# Tuning a minibinder against an Acetobacterium zinc-binding protein

A proline, with its rigid, nonpolar ring, sat at the heart of the binding site on the target, a zinc-binding protein from Acetobacterium. Leucine, isoleucine and alanine extended that surface along a helix, bordered by cysteine-rich loops and charged side chains. Every structure and every effect on binding described here came from computational prediction, with none measured in a laboratory.

Target sequence: MILDKIGIISCSGEECLGGTISRLAVRKMMEELKPGMVSTLCLPLFIAGDGGEREFAEKYPTIAVDGCSKCCAKRAIEKYSNKVAGSVDVAEIIGAEIALEKPLSTRNLTTEHMEYVKKTADKTCEIFDEILAKSV

Starting minibinder, 70 residues: SKYDYIYDLVLKQAIKLYGDNEETKNKVKSFFDEYEDLFDGGEEPSHILYEYEEYGDDFLVKFVKAIFNN

Modelled complex:
């Protein structure tokens, strides 16, 4: 079987910088690194019980990209659908103190913040590639 | 509060779709109780607000329908 879709759910909250980083990293995965291969899932719809979101995560490998150690996206996937195929925690990549800083508008992100986005996207991409390698 | 705003936003949409009655109100309350339990009672529902600000009423309608069809 050739796996042609992998799900990614980011923390979509505006509580912390790590949330902002997680969303931008997933956008980079979808738009730049793996175009046509990423199905982004909506965390609030997942929690609300949307059948399309929950059914996708039951059938396809799904990665949680969380903004902090609360792991909201991972917890939601595993409560309602299936074990995550991968888990990325921005706080592990950039440090918990930085991840919990107040979020910024994307217009106000510095070069350092964009490096955090790149590191997070690269880590997510590694997990993505591992999942594809296993499916062959 | 941000919680109260989002609760009222969701409730108003639910009333539009399913009527102003106790069943509708209880369903919305039950969802927010489950939402709080999922995140150990410490998370504001900013995830919902972000999606609403990004996608507007299209998201909100779909979100409320998901709550009521679950």
């Amino acid at each position: 079987m050739i796996l042609d879709k992998i799900g990614i759910i980011s923390c979509s909250g505006e509580e912390c910088l790590g949330g902002t980083i997680s969303r931008l990293a997933v956008r980079k995965m979808m738009e730049e690194l793996k175009p046509g291969m990423v199905s982004t899932l909506c965390l609030p719809l997942f929690i609300a019980g949307d059948g399309g979101e929950r059914e996708f995560a039951e059938k396809y490998p799904t990665i949680a990209v969380d903004g902090c150690s609360k792991c909201c996206a991972k917890r939601a996937i595993e409560k309602y659908s299936n074990k995550v195929a991968g888990s990325v925690d921005v706080a592990e990549i950039i440090g918990a103190e930085i991840a919990l800083e107040k979020p910024l508008s994307t217009r106000n992100l510095t070069t350092e913040h964009m490096e955090y986005v790149k590191k997070t996207a690269d880590k997510t991409c590694e997990i993505f590639d591992e999942i594809l390698a296993k499916s062959v | 509060s941000k919680y109260d705003y989002i609760y009222d936003l969701v409730l108003k949409q639910a009333i539009k779709l399913y009527g102003d009655n106790e069943e509708t109100k209880n369903k919305v309350k039950s969802f927010f109780d489950e939402y709080e339990d999922l995140f150990d009672g410490g998370e504001e529902p900013s995830h919902i607000l972000y999606e609403y600000e990004e996608y507007g009423d299209d998201f909100l309608v779909k979100f409320v329908k998901a709550i009521f069809n679950n």

At the start, the binder's second and fourth helices covered the target's nonpolar patch of P44, L45, I47 and A48. Its third helix met target S12, E14 and E15, while the preceding loop formed salt bridges with target K70 and R75. Each design below was made from the best design so far and compared with it.

## Design 1: L38W, H47E, K62R and F63L

Together, L38W, H47E, K62R and F63L made the modelled interaction stronger. Binder W38 kept leucine's contact with target I47 and the backbone hydrogen bond to R75, and its broad ring also lay against target R75, A76 and K79. Binder E47 stayed beside target S12 and P44, exchanged L43 for C42, and formed a backbone hydrogen bond with S12.

Binder R62 still rested on target L45 but added salt bridges to target D50 and E53. The smaller binder L63 touched only target L45, giving up P44 and A48. This comparison could not divide the credit, and all four mutations were carried forward.

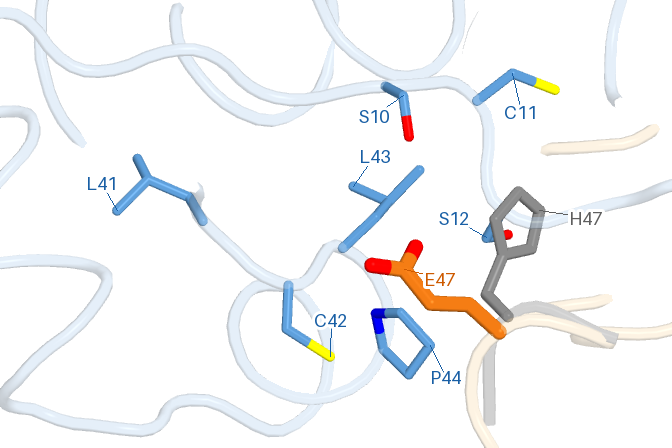
H47E is shown with the old binder laid onto the new pose, the old side chain gray, the new one orange, and target residues including S12, C42 and P44 blue. Only one of the repeated predictions is pictured each time, with dashes for its possible hydrogen bonds; the description keeps to bonds found in a majority of the models.

## Design 2: E34Y, Y35L, W38D and Y50Q

The modelled interaction got weaker with E34Y, Y35L, W38D and Y50Q. Binder D38 retained the backbone hydrogen bond to target R75 but none of tryptophan's packing. Binder L35 lost target S12 and P44, and binder Q50 lost its packing against target E14 and R107, although binder Y34 added a hydrogen bond to target K79. A smaller buried surface plausibly outweighed that addition, and the set was dropped.

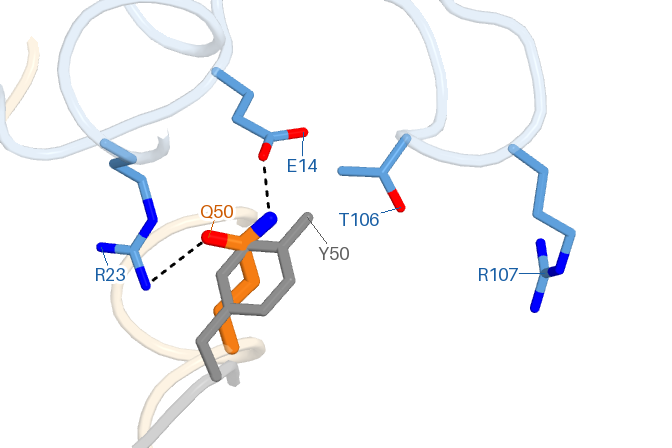
Y50Q is shown beside target E14, R23, T106 and R107.

## Design 3: W38Q, P45N, Y50Q and R62W

Combining W38Q, P45N, Y50Q and R62W left the modelled interaction far weaker. The binder could not be placed reliably, so its new contacts were unknown. The mutations had removed two aromatic contact residues, binder W38 and Y50, along with the arginine that paired with target D50 and E53. Binder P45 had only grazed the target, though it may have stiffened its loop. None of the changes was kept.

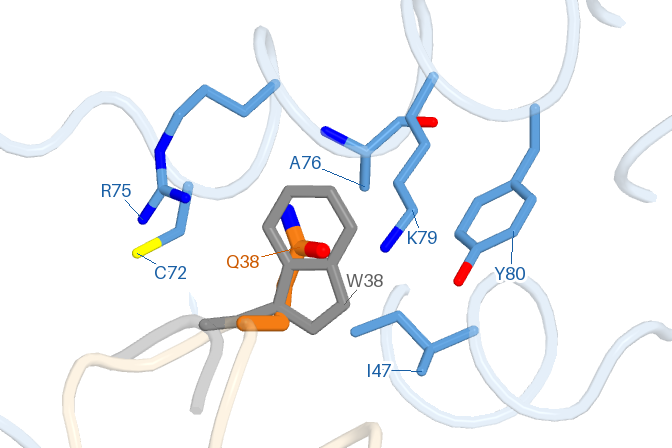
W38Q is shown with target residues including I47, R75, A76 and K79.

## Design 4: L63F

On its own, the reversion L63F weakened the modelled interaction. Phenylalanine reached target P44, L45 and A48, whereas leucine had touched only L45. Elsewhere, however, binder K2 lost its salt bridge to target E14, binder E34 left target I47, and binder Y35 lost its hydrogen bond to target S12. The larger ring may have shifted how the binder sat, gaining local contact at the expense of the overall fit. Leucine stayed.

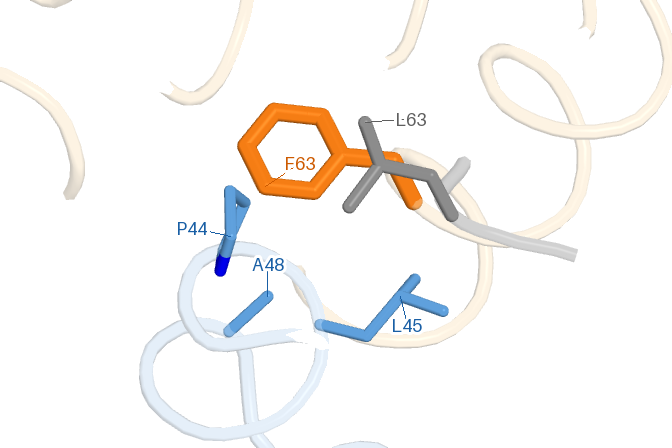
L63F is shown against target P44, L45 and A48.

## Design 5: F31M, E47K, R62F and I67F

A far weaker modelled interaction followed F31M, E47K, R62F and I67F. No dependable arrangement emerged, leaving only the old contacts as clues. Binder F31 had covered target P44, I47 and A48, binder E47 had fitted against target S12, C42 and P44, and binder I67 had just brushed target A48. Phenylalanine also could not replace the salt bridges of binder R62. Any of these changes could have contributed, and all were discarded.

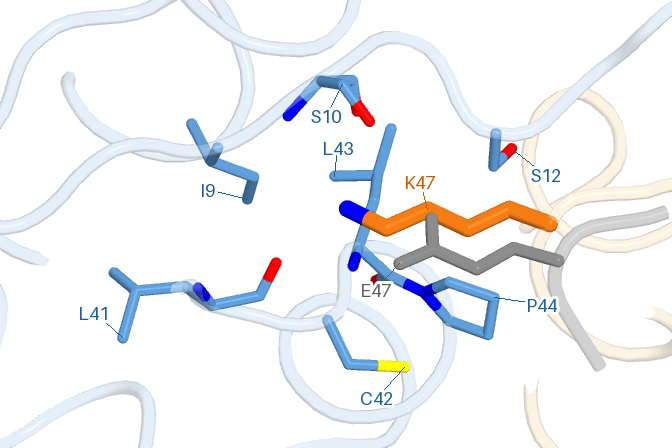
E47K is shown near target S12, C42 and P44, with the variant laid onto the earlier design's pose.

## Design 6: F39K

With F39K, the modelled interaction was essentially unchanged. Binder F39 had rested against target L43 and C72, while lysine instead formed a salt bridge with target E15. The charge pair may have compensated for the lost packing, with lysine's long chain providing the reach. Since nothing was clearly gained, phenylalanine remained.

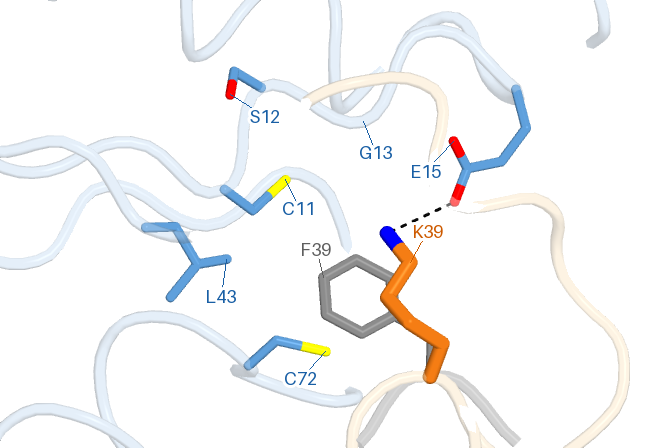
F39K is shown among target residues including E15, L43 and C72.

## Design 7: S30D, W38L, E44Q and E47H

S30D, W38L, E44Q and E47H produced a weaker modelled interaction. Binder L38 touched target I47, A76 and Y80 but lacked tryptophan's packing along R75 and K79. Binder H47 kept the backbone hydrogen bond to target S12 and traded C42 for G13 and R23. E44Q removed a negative charge near target E15, and binder position 30 made no lasting contact in either form. The reversions at binder positions 38 and 47 were plausible causes, but neither was isolated. The design was set aside.

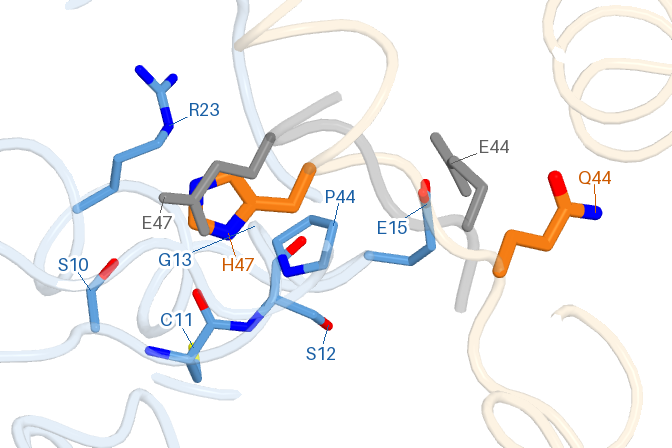
E47H and E44Q are shown with target residues including S12, G13, E15, R23 and P44.

## Design 8: W38E, P45L, E53Y and R62L

The modelled interaction became much weaker after W38E, P45L, E53Y and R62L. The predicted placement was too uncertain to interpret. Besides removing the tryptophan ring and a loop proline, the mutations eliminated the charges that had linked binder E53 to target R107 and binder R62 to target D50 and E53. Losing several separate attachment points probably cost too much, and nothing was retained.

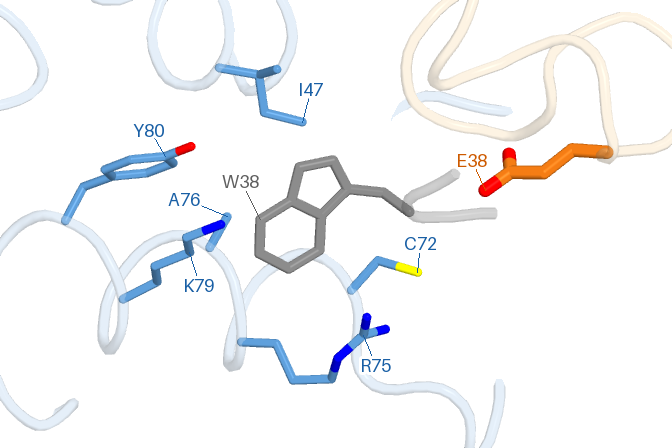
W38E is shown near target I47, R75 and K79, with the variant laid onto the earlier design's pose.

## Design 9: W38I, E44I and E51L

Introducing W38I, E44I and E51L weakened the modelled interaction. Binder I38 packed against target I47 and A76 but no longer along R75 and K79. Binder I44 removed a like-charge pairing while scarcely reaching target E15, and binder L51 gained contact with target P44. The binder also lost contacts with target R107. As in design 7, a smaller nonpolar residue may have been a poor substitute for tryptophan, though the accompanying mutations clouded that inference. The best design so far stood.

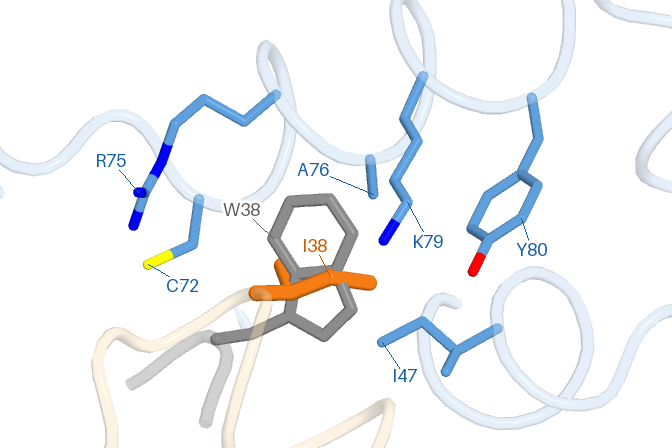
W38I is shown facing target I47, R75, A76 and K79.

## Design 10: N70M

N70M made no appreciable difference to the modelled interaction. The binder's terminal asparagine had touched target G49 and hydrogen-bonded to the backbone of A48, whereas methionine simply leaned on A48. Chain ends are often mobile, which could explain why the exchange mattered little. Asparagine was kept.

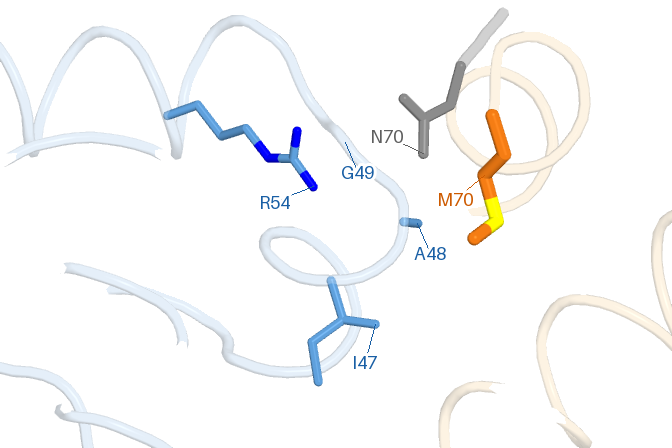
N70M is shown beside target I47, A48, G49 and R54.

## Design 11: R62K

The single reversion R62K made the modelled interaction weaker. Lysine preserved the positive charge and the packing against target L45, yet lost the salt bridges to target D50 and E53. Arginine's longer side chain ends in a flat group with several hydrogen-bond donors, which probably let it engage both carboxylates at once. Binder R62 stayed, now supported by a direct comparison.

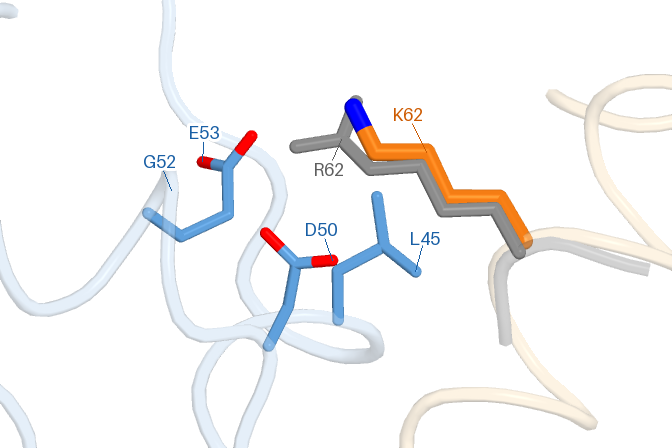
R62K is shown with target L45, D50, G52 and E53.

## Design 12: Y35L

The single mutation Y35L made the modelled interaction stronger. Leucine kept contact with target I47 but gave up tyrosine's packing against P44 and hydrogen bond to S12. Meanwhile, binder F39 settled against target S12, binder S46 hydrogen-bonded to target E14, and binder E47 to the backbone of target L43. Removing the bulky ring may have let these residues seat more closely.

Y35L was carried forward. It had also appeared in design 2, a reminder that a group can conceal a useful mutation.

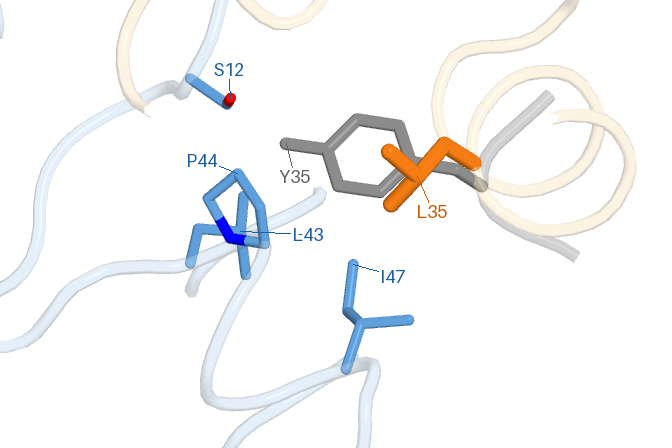
Y35L is shown next to target S12, L43, P44 and I47.

## Design 13: G42E, E44I and D58E

With G42E, E44I and D58E, the modelled interaction grew stronger. Binder I44 lay against target E15 without the repulsion expected between two glutamates. Binder E42 only skimmed target E15 and K70, much as glycine had skimmed E15, and binder position 58 had no stable target contact before or after. Relief of repulsion was a reasonable but unproven explanation, since designs 7 and 9 had removed the same charge in other combinations and fared worse. All three mutations were adopted.

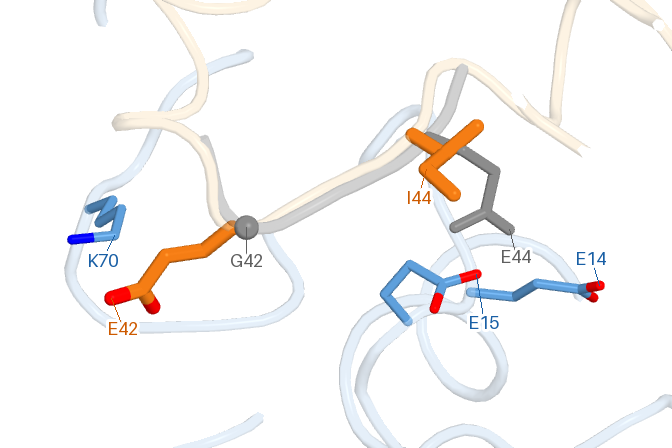
E44I and G42E are shown near target E14, E15 and K70.

## Design 14: E42L

E42L strengthened the modelled interaction. Where glutamate had made only glancing contact with target E15 and K70, leucine packed against K70, and neighbouring binder E43 gained contacts with target E14 and C16. Lysine has a hydrocarbon stem beneath its charged tip, which may have suited leucine. Removing an acid near target E15 could also have helped. The mutation joined the best design so far.

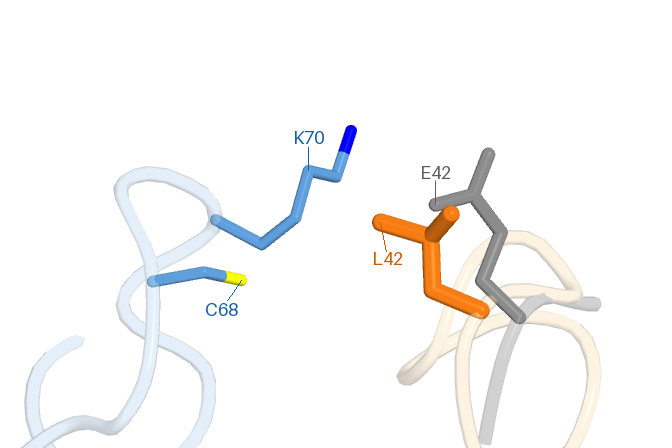
E42L is shown beside target C68 and K70.

## Design 15: W38E, L42E, P45K and R62V

A weaker modelled interaction resulted from W38E, L42E, P45K and R62V. Binder E38 gained a salt bridge to target K79 but lost tryptophan's broad packing. Binder E42 left target K70 and sat near the like-charged E15, while binder K45 found no steady partner. Binder V62 held target L45 without bridging D50 and E53. The new charge pair apparently could not offset these losses, and the set was rejected.

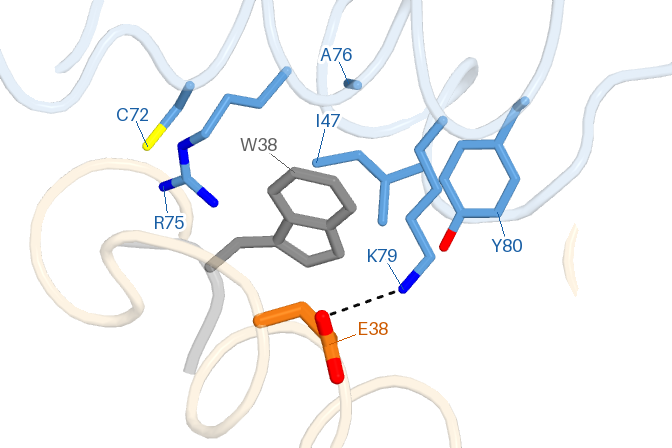
W38E is shown with target residues including I47, R75, A76 and K79.

## Design 16: F31W, I44F and L63Y

F31W, I44F and L63Y sharply weakened the modelled interaction. Despite their greater size, binder W31 lost target P44 and binder F44 lost target E15. Binder Y63 spread across target P44, L45 and A48, just as phenylalanine had in design 4. Crowding over the nonpolar patch may have displaced the binder, although the contacts did not fully explain so large a decline. None of the three was kept.

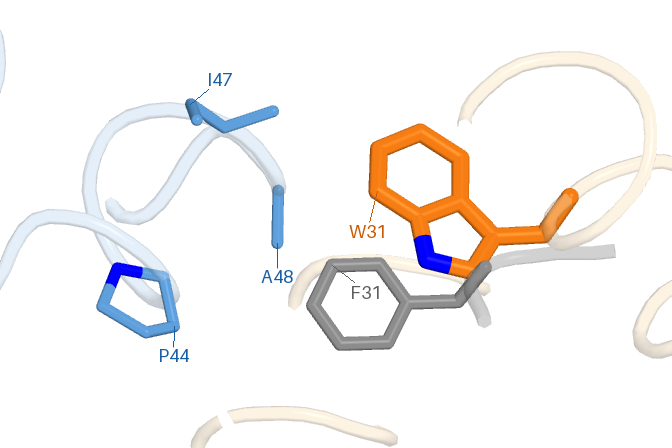
F31W is shown against target P44, I47 and A48.

## Design 17: F39S

After F39S, the modelled interaction was far weaker. Phenylalanine had packed against target S12 and C72, whereas serine hardly reached K70 and C72. Binder F31 and L35 also lost target P44, and binder L42 lost target K70. Lysine had been tolerated here in an earlier background, so the likely problem was that serine was too short either to fill the space or to reach a compensating partner. Binder F39 was retained.

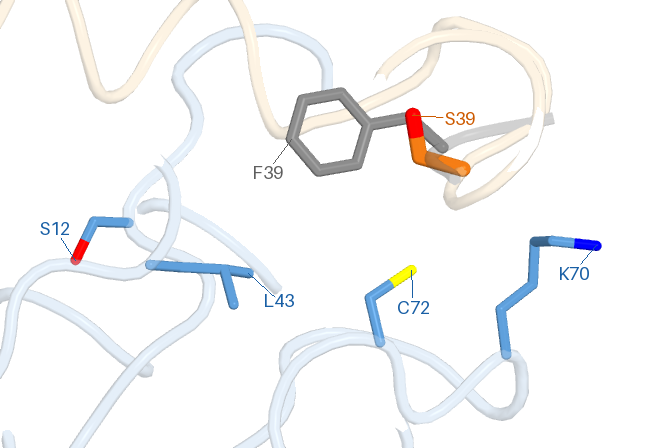
F39S is shown among target S12, L43, K70 and C72.

## The final design

Design 14 was the best overall, with a modelled interaction far stronger than at the start and a confidently predicted interface. It carried Y35L, L38W, G42L, E44I, H47E, D58E, K62R and F63L.

Final sequence: SKYDYIYDLVLKQAIKLYGDNEETKNKVKSFFDELEDWFDGLEIPSEILYEYEEYGDEFLVRLVKAIFNN

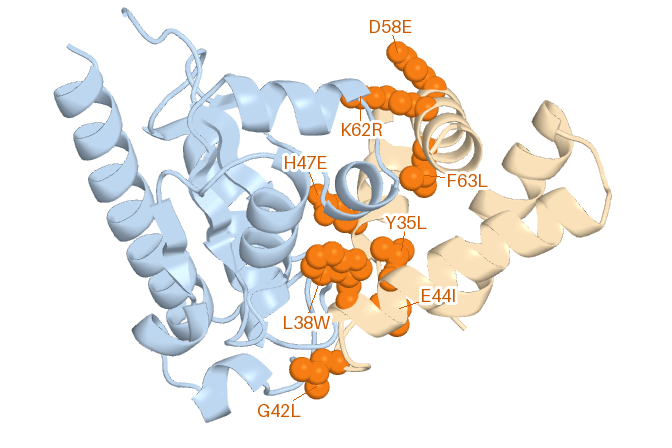
The whole final complex is shown with the target pale blue, the binder pale orange, and side chains that differ from the start as orange spheres.

## What this target wanted from a binder

The predictions favored close nonpolar cover of target P44, L45, I47 and A48, supplied by binder F31, L35, L63 and A66. At binder positions 35 and 63, leucine outperformed an aromatic residue in direct comparisons. Binder position 39 needed a substantial side chain such as phenylalanine, and position 62 favored arginine to span target D50 and E53. Tryptophan appeared best at binder position 38, across target I47, R75, A76 and K79, although it was never changed alone.

Around the target's loops, the predictions favored binder L42 against target K70 and, less certainly, binder I44 beside target E15 and binder E47 beside target S12. Binder E43 hydrogen-bonded to the backbone of target E14 through C16, and binder Y50 lay against target E14 and R23, but neither contribution was isolated.

The predictions argued most directly against serine at binder position 39, lysine at 62, tyrosine at 35, phenylalanine at 63 and glutamate at 42. More broadly, they favored side chains that preserved contacts across the whole interface over those that merely touched more of the target locally.